# Reading side-chain swaps in a minibinder for a cyclophilin-like protein

The target is a cyclophilin-like domain-containing protein from Bacillota.

Target sequence: MSIRAGETVFTATLADNSSAQALKDLLRASPLTVDLHDYNNMEKVGTLGTTLPENDERITTEPGDLILYQGNSLCIYYDTNTWDFTRLGKINDVTQAELKQALGEGDISVTLELLIPQ

Starting binder: GMTLKELIEIFEPYIKNLSEEQQEEIKRAVKEAVASGDDKDAKKVEKLMKKFGVPEMDQRKLMYALKDFVKEN

The predicted pose of the binder on its target:
């Protein structure tokens, strides 16, 4: 999966669960644009516009973690937080500094797209 | 540090559109979570906000405030 934020494109590995599979199914139909807001200087959060299956587990996040919150919100973490979350995947080979630079301090829209055409 | 009253005041703008009963139920759950320090009680606050239709983005902000308060006290 790719994540485009302005001029920067990240690649991410999706988790092996029903939540990540449902996200993949949405992306097979079309790319998805998510309007993200910065929360607590730790993450970007935005609604997916639909509800996906939840697979909550106690997670301590790391930079690059892709989280589903309450089945309907995408979270891109760039810091640590411990709570019951659903893992969607992780951005490959990225540091907190690279994420903060690409995502910025304010609101940003990102586009999710499958790397392999279906 | 922040007092329990100040924590409740952080919640008030985000729940003011709910019924008085719903607001009091959330405030009671917040007080219980602070008193116990138990993640189960903090999760009840989150579940009530979801049940009553508090927007997910507001829930995220309020849960950060609650968790920080419990950690500091």
């Amino acid at each position: 999966m790719s994540i485009r934020a302005g001029e920067t494109v990240f690649t991410a590995t999706l988790a092996d669960n029903s939540s990540a599979q449902a996200l993949k199914d949405l992306l097979r139909a079309s790319p998805l644009t998510v309007d993200l807001h910065d929360y607590n200087n730790m993450e970007k959060v935005g609604t997916l516009g639909t509800t996906l299956p939840e697979n909550d587990e106690r997670i301590t996040t790391e930079p690059g973690d892709l989280i589903l919150y309450q089945g309907n919100s995408l979270c891109i973490y760039y810091d640590t937080n411990t709570w019951d979350f659903t893992r969607l995947g992780k951005i490959n080979d990225v540091t907190q500094a690279e994420l903060k630079q690409a995502l910025g301090e304010g609101d940003i829209s990102v586009t999710l797209e499958l790397l392999i055409p279906q | 540090g922040m007092t329990l009253k100040e924590l409740i005041e952080i919640f008030e703008p985000y729940i003011k559109n709910l019924s008085e009963e719903q607001q009091e139920e959330i405030k009671r759950a917040v007080k219980e979570a602070v008193a116990s320090g138990d993640d189960k009680d903090a999760k009840k606050v989150e579940k009530l906000m979801k049940k009553f239709g508090v927007p997910e983005m507001d829930q995220r902000k309020l849960m950060y405030a609650l968790k920080d308060f419990v950690k500091e006290n």

All structures and outcomes here are computed predictions, and none has been checked by experiment.

## 1. Q59R

Binder Q59, on helix 4, hydrogen-bonds to Q70 in a target loop. Would you keep Q59R or drop it?

Drop it: predicted binding falls below that of the starting design, which remains the best design so far. The candidate cannot be placed reliably on the target, so its contacts are unknown. Long, charged arginine may fit poorly beside this loop.

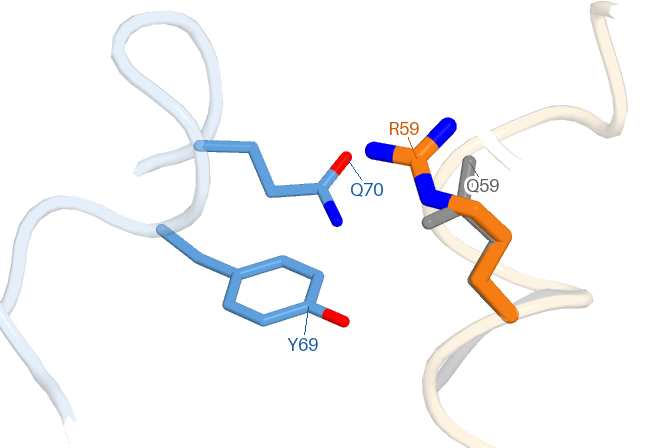
Q59R overlaid on the earlier pose near target Y69 and Q70, with the old side chain gray, the new one orange and target residues blue. These views use one predicted model apiece and draw its polar contacts as dashes; only those that persist from model to model count as bonds in the text.

## 2. E56N, Y64L and D68T

On helix 4, E56 hydrogen-bonds to target N72 and D68 grazes target N40. Y64 nestles among the target's Y39, N40, M42, E43 and N81, hydrogen-bonding to E43, Y77 and N81. Are E56N, Y64L and D68T worth pursuing?

No, modelled binding is worse and the pose uncertain. Leucine lacks tyrosine's ring and hydroxyl, a plausible cost, though any of the swaps could contribute.

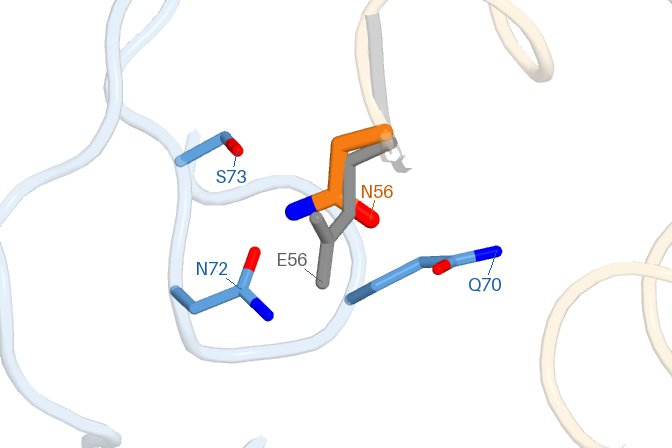
E56N overlaid on the earlier pose near target Q70, N72 and S73.

## 3. A42V, K43F and E56F

On helix 3, A42 brushes target W83, while K43 lies against that ring and forms a salt bridge with target D84. Binder E56 bonds to target N72. Does a candidate with A42V, K43F and E56F outperform the best design so far?

No, it is predicted to underperform, with no dependable placement. The phenylalanines give up polar interactions, which may outweigh any added hydrophobic contact.

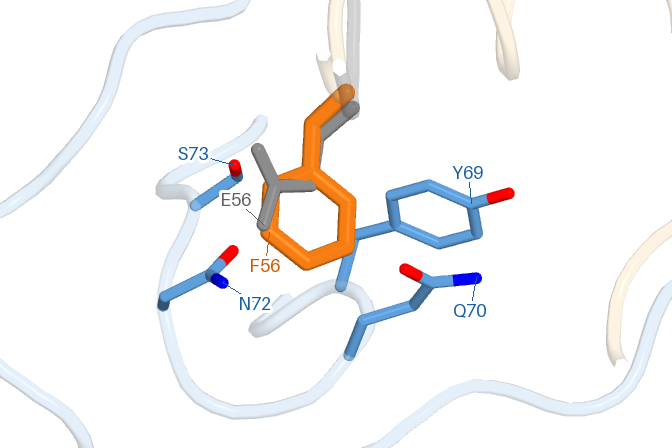
E56F overlaid on the earlier pose near target Y69, Q70, N72 and S73.

## 4. D39E and M57E

D39, on helix 3, pairs with target R58 and touches W83. M57, on helix 4, covers target Y39, V45 and G46, and also makes a backbone hydrogen bond with Y39. What do D39E and M57E do to binding?

They weaken it in the prediction and leave the pose unresolved. Putting a charge on methionine's largely nonpolar patch is a likely penalty, though the swaps are not separated.

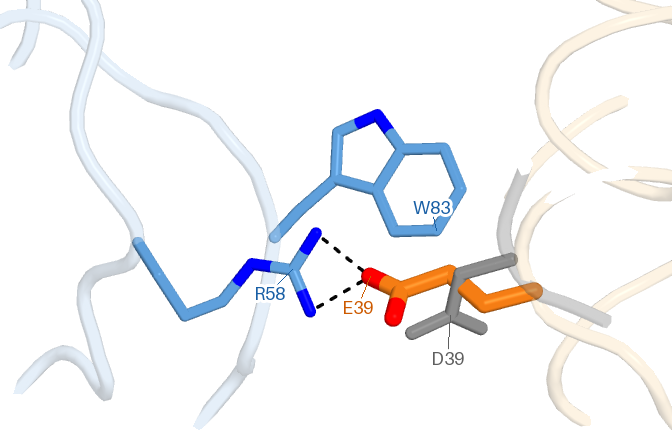
D39E beside target R58 and W83.

## 5. Q59R and K61A

Binder Q59 bonds to target Q70, and nearby K61 only skims target Y39. Would Q59R with K61A hurt the binder's hold?

Yes, it is predicted to hurt, and no trustworthy pose emerges. Q59R is already unfavorable alone, so this says little about alanine at 61.

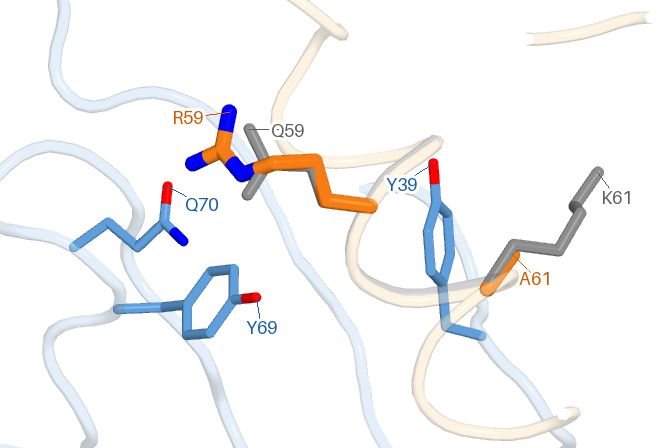
K61A and Q59R overlaid on the earlier pose near target Y39, Y69 and Q70.

## 6. D39E and K50L

Binder D39 pairs with target R58. K50, on helix 3, forms a salt bridge with target E54 and leans on Q70. Would you keep D39E with K50L?

Drop the pair: expected binding suffers and the placement is unclear. D39E appears in both this candidate and candidate 4, so its extra length may disturb the R58 pairing, but that is only a suspicion.

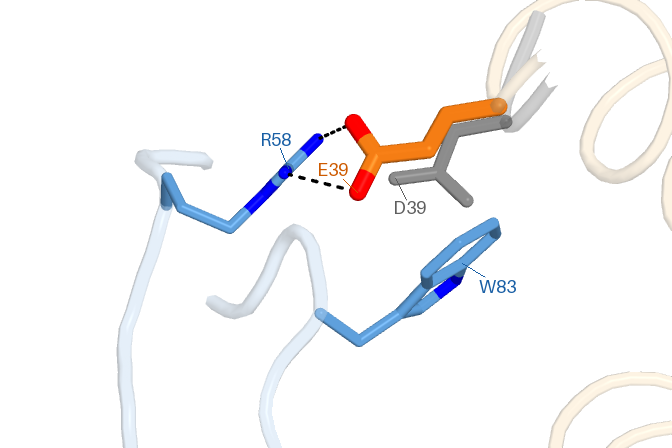
D39E with target R58 and W83.

## 7. E56A and M63E

On helix 4, E56 bonds to target N72 and M63 rests against target W83. Is the combination of E56A and M63E worth pursuing?

No, it is computed to bind worse, without a reliable pose. Alanine offers little contact surface, and glutamate brings charge against an aromatic face; either could matter.

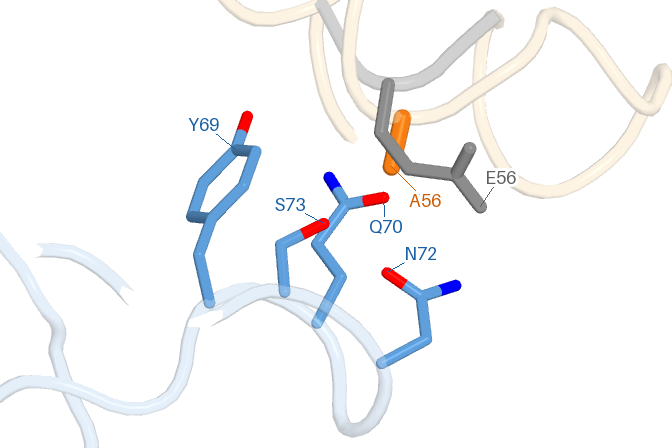
E56A near target Y69, Q70, N72 and S73.

## 8. K43F

Binder K43 lays its carbon chain along target W83 and offers its charge to D84. Does K43F alone beat the best design so far?

No, predicted binding is weaker and the arrangement uncertain. Phenylalanine might sit against tryptophan, but it cannot replace the salt bridge. This loss could also account for candidate 3.

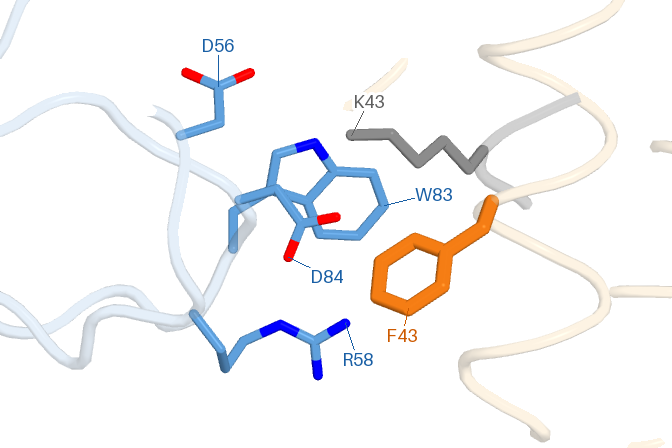
K43F near target D56, R58, W83 and D84.

## 9. A42V, Q59F and K61V

Binder A42 and K61 lightly touch target W83 and Y39, respectively, while Q59 bonds to target Q70. What do A42V, Q59F and K61V do to binding?

Together they weaken modelled binding, and no clear pose results. As in candidate 1, a bulkier residue at 59 may be awkward, though the valines could also contribute.

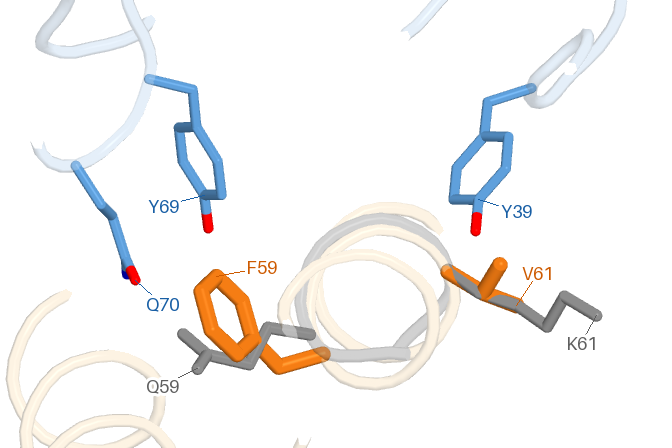
K61V and Q59F overlaid on the earlier pose near target Y39, Y69 and Q70.

## 10. M57I and K67D

Binder M57 covers target Y39, V45 and G46. K67, on helix 4, lies along target W83 and hydrogen-bonds to N81 and the backbone of T82. Would M57I with K67D hurt binding?

Yes, according to the prediction, which leaves the placement doubtful. Short, negative aspartate probably cannot reproduce lysine's bonds, and branched isoleucine may fit less well than flexible methionine.

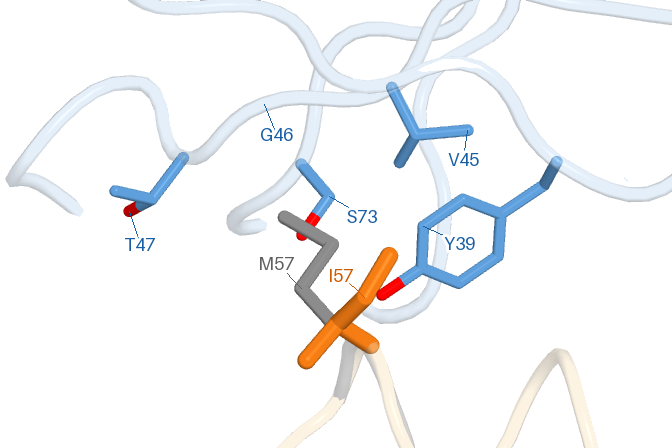
M57I overlaid on the earlier pose near target Y39, V45, G46, T47 and S73.

## 11. Y64H

Binder Y64 sits against target Y39 and M42 and bonds to E43, Y77 and N81. Would you keep Y64H or drop it?

Drop it: predicted binding declines and the pose is unsettled. Histidine is aromatic and polar too, but probably too short to reach all of tyrosine's partners.

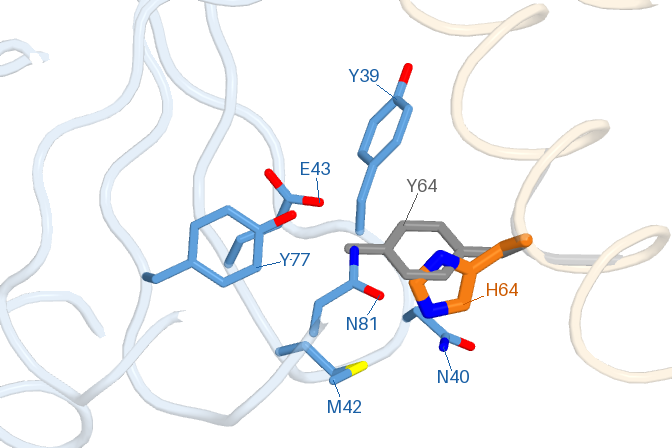
Y64H overlaid on the earlier pose near target Y39, N40, M42, E43, Y77 and N81.

## 12. K50L, E56L and D58H

Binder K50 meets target E54 and Q70, E56 bonds to target N72, and D58 on helix 4 has no lasting target contact. Are K50L, E56L and D58H worth pursuing?

Yes, this candidate is predicted to bind better and becomes the best design so far. L50 still touches target Q70 but gives up the salt bridge. L56 trades N72 for target V45, G46, Y69 and S73, while H58 makes no steady contact. Elsewhere, binder A42 settles against target W83, and binder R60 loses touch with target F85.

Leucine at 56 plausibly covers a nonpolar patch that asparagine, alanine or bulky phenylalanine might match less well. All those swaps came with others, however, so the credit belongs to this trio as a whole.

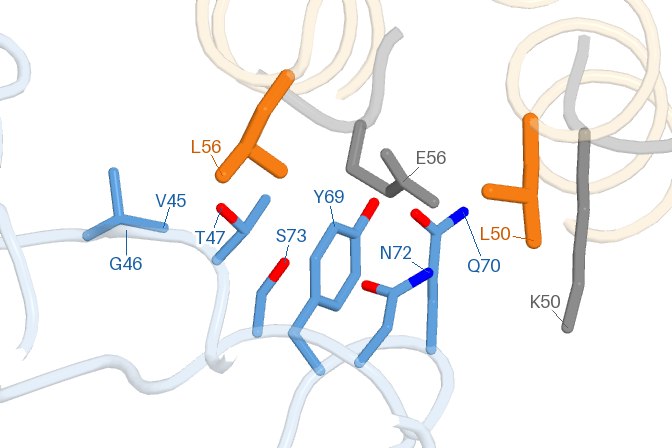
E56L and K50L near target V45, G46, T47, Y69, Q70, N72 and S73.

## 13. K67H

In the updated binder, K67 still bonds to target N81 and T82 and flanks W83. Does K67H outperform the best design so far?

No, predicted binding is far worse, with no credible pose. Histidine likely lacks the reach to run along the ring and still donate those hydrogen bonds.

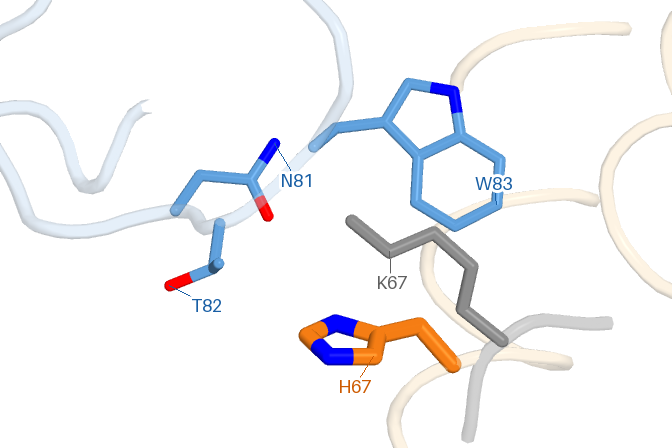
K67H beside target N81, T82 and W83.

## 14. Q59N and K67F

Binder Q59 bonds to target Q70, and K67 engages target N81, T82 and W83. What do Q59N and K67F do to binding?

They weaken it sharply in the model, leaving the placement unknown. Phenylalanine's side chain cannot hydrogen-bond, which fits the apparent need for lysine at 67, though shortening residue 59 may add to the loss.

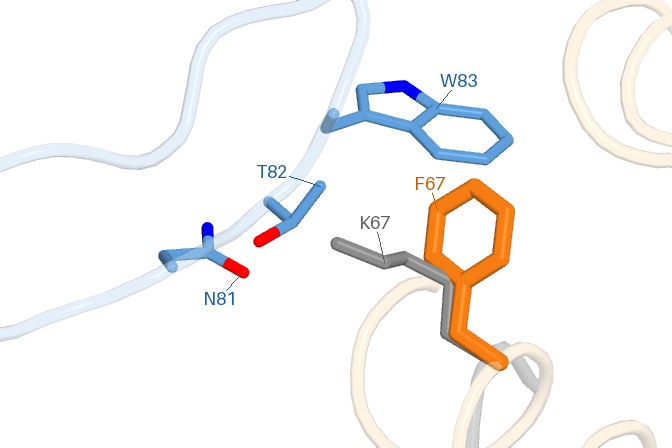
K67F overlaid on the earlier pose near target N81, T82 and W83.

## 15. D39E, E46W and Y64T

Binder D39 pairs with target R58. E46, on helix 3, touches and hydrogen-bonds to target Y69 and W83, while Y64 now contacts target Y39, E43 and N81. Would D39E, E46W and Y64T hurt binding?

Yes, the predicted loss is large and the pose unreliable. Tryptophan may crowd the target's rings, and threonine falls well short of tyrosine's reach, but their shares cannot be separated.

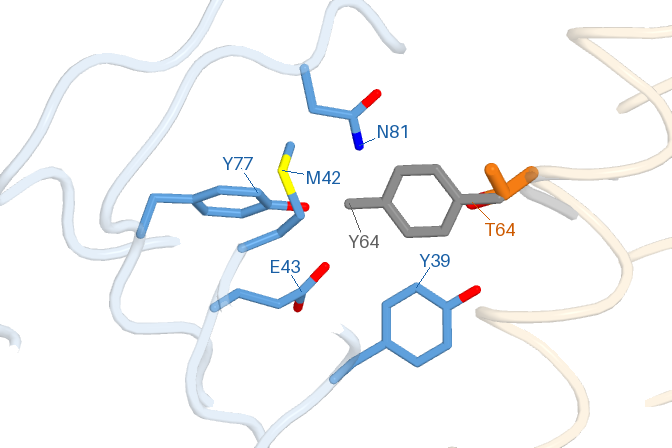
Y64T overlaid on the earlier pose near target Y39, M42, E43, Y77 and N81.

## 16. A42V

Binder A42 now rests against target W83. Would you keep A42V on its own?

Keep it: predicted binding improves, making this the best design so far. V42 retains the W83 contact, and binder R60 gains a hydrogen bond to target Y69. The slightly larger side chain probably fills the space beside the ring better. In candidates 3 and 9, the accompanying swaps or the earlier background may have masked this benefit.

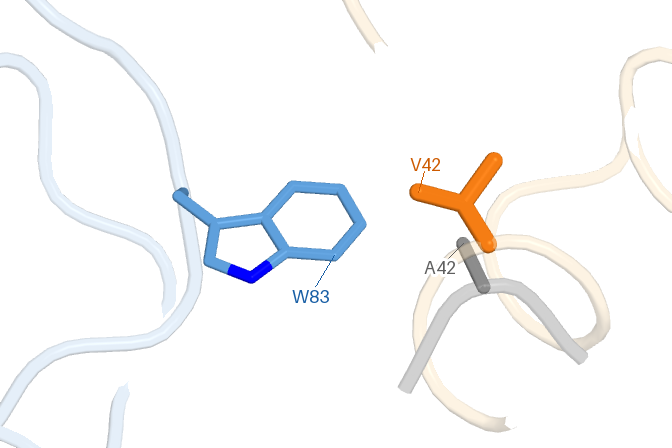
A42V beside target W83.

## 17. Y14L and K61A

Y14, on helix 1, has no persistent target contact, and binder K61 now leans on target Y39. Is the pairing of Y14L and K61A worth pursuing?

Yes, it is expected to bind better, and both swaps stay. A61 still touches target Y39, L14 stays out of the interface, and binder Q59 loses its bond to target Q70. These contacts do not explain the gain. Alanine may stabilize helix 4, but neither swap is tried alone.

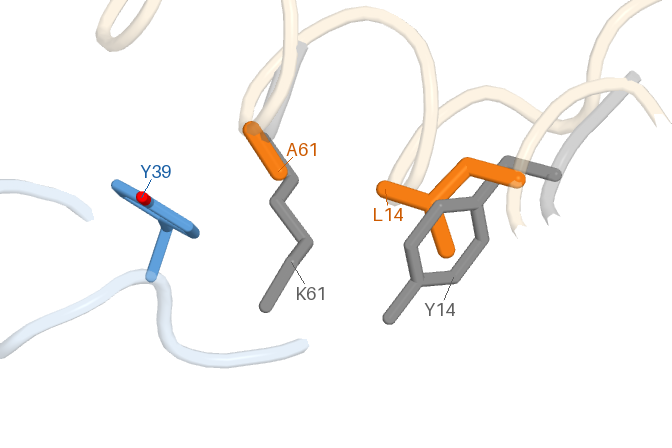
K61A and Y14L, with target Y39.

## What the predictions favor

The best design overall is candidate 17, carrying Y14L, A42V, K50L, E56L, D58H and K61A. It is predicted to bind far better than the start, with a confidently modelled interface.

Final binder: GMTLKELIEIFEPLIKNLSEEQQEEIKRAVKEAVASGDDKDVKKVEKLMLKFGVPLMHQRALMYALKDFVKEN

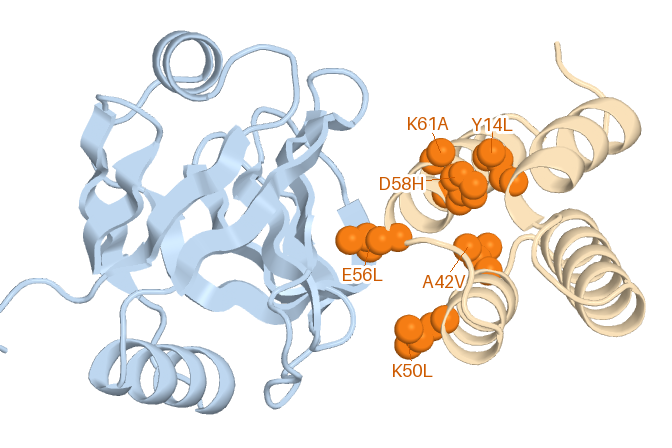
The final complex, with the target pale blue, the binder pale orange and side chains changed from the start as orange spheres.

Helices 3 and 4 carry the interface. Around target W83, the predictions favor compact, nonpolar V42 and flexible M63, alongside binder residues that also make polar links: D39 to target R58, K43 to D84, E46 to Y69 and W83, and K67 to N81 and T82.

Across the target's Y39 and V45 surface, they favor hydrophobic L56 and M57, with small A61 at Y39; binder L50 meets target Q70. Target E43 and Y77 call for long polar partners, supplied by the binder's R60 and Y64.

The clearest swaps to avoid, each unfavorable alone in the predictions, are K43F, Q59R, Y64H and especially K67H. Q59 ends without its hydrogen bond, so fit may matter more there than bonding. Evidence against D39E, E46W and acidic residues at 57 or 63 comes only from combinations. Overall, the predictions favor modest hydrophobic additions that leave the polar anchors at 43, 64 and 67 intact.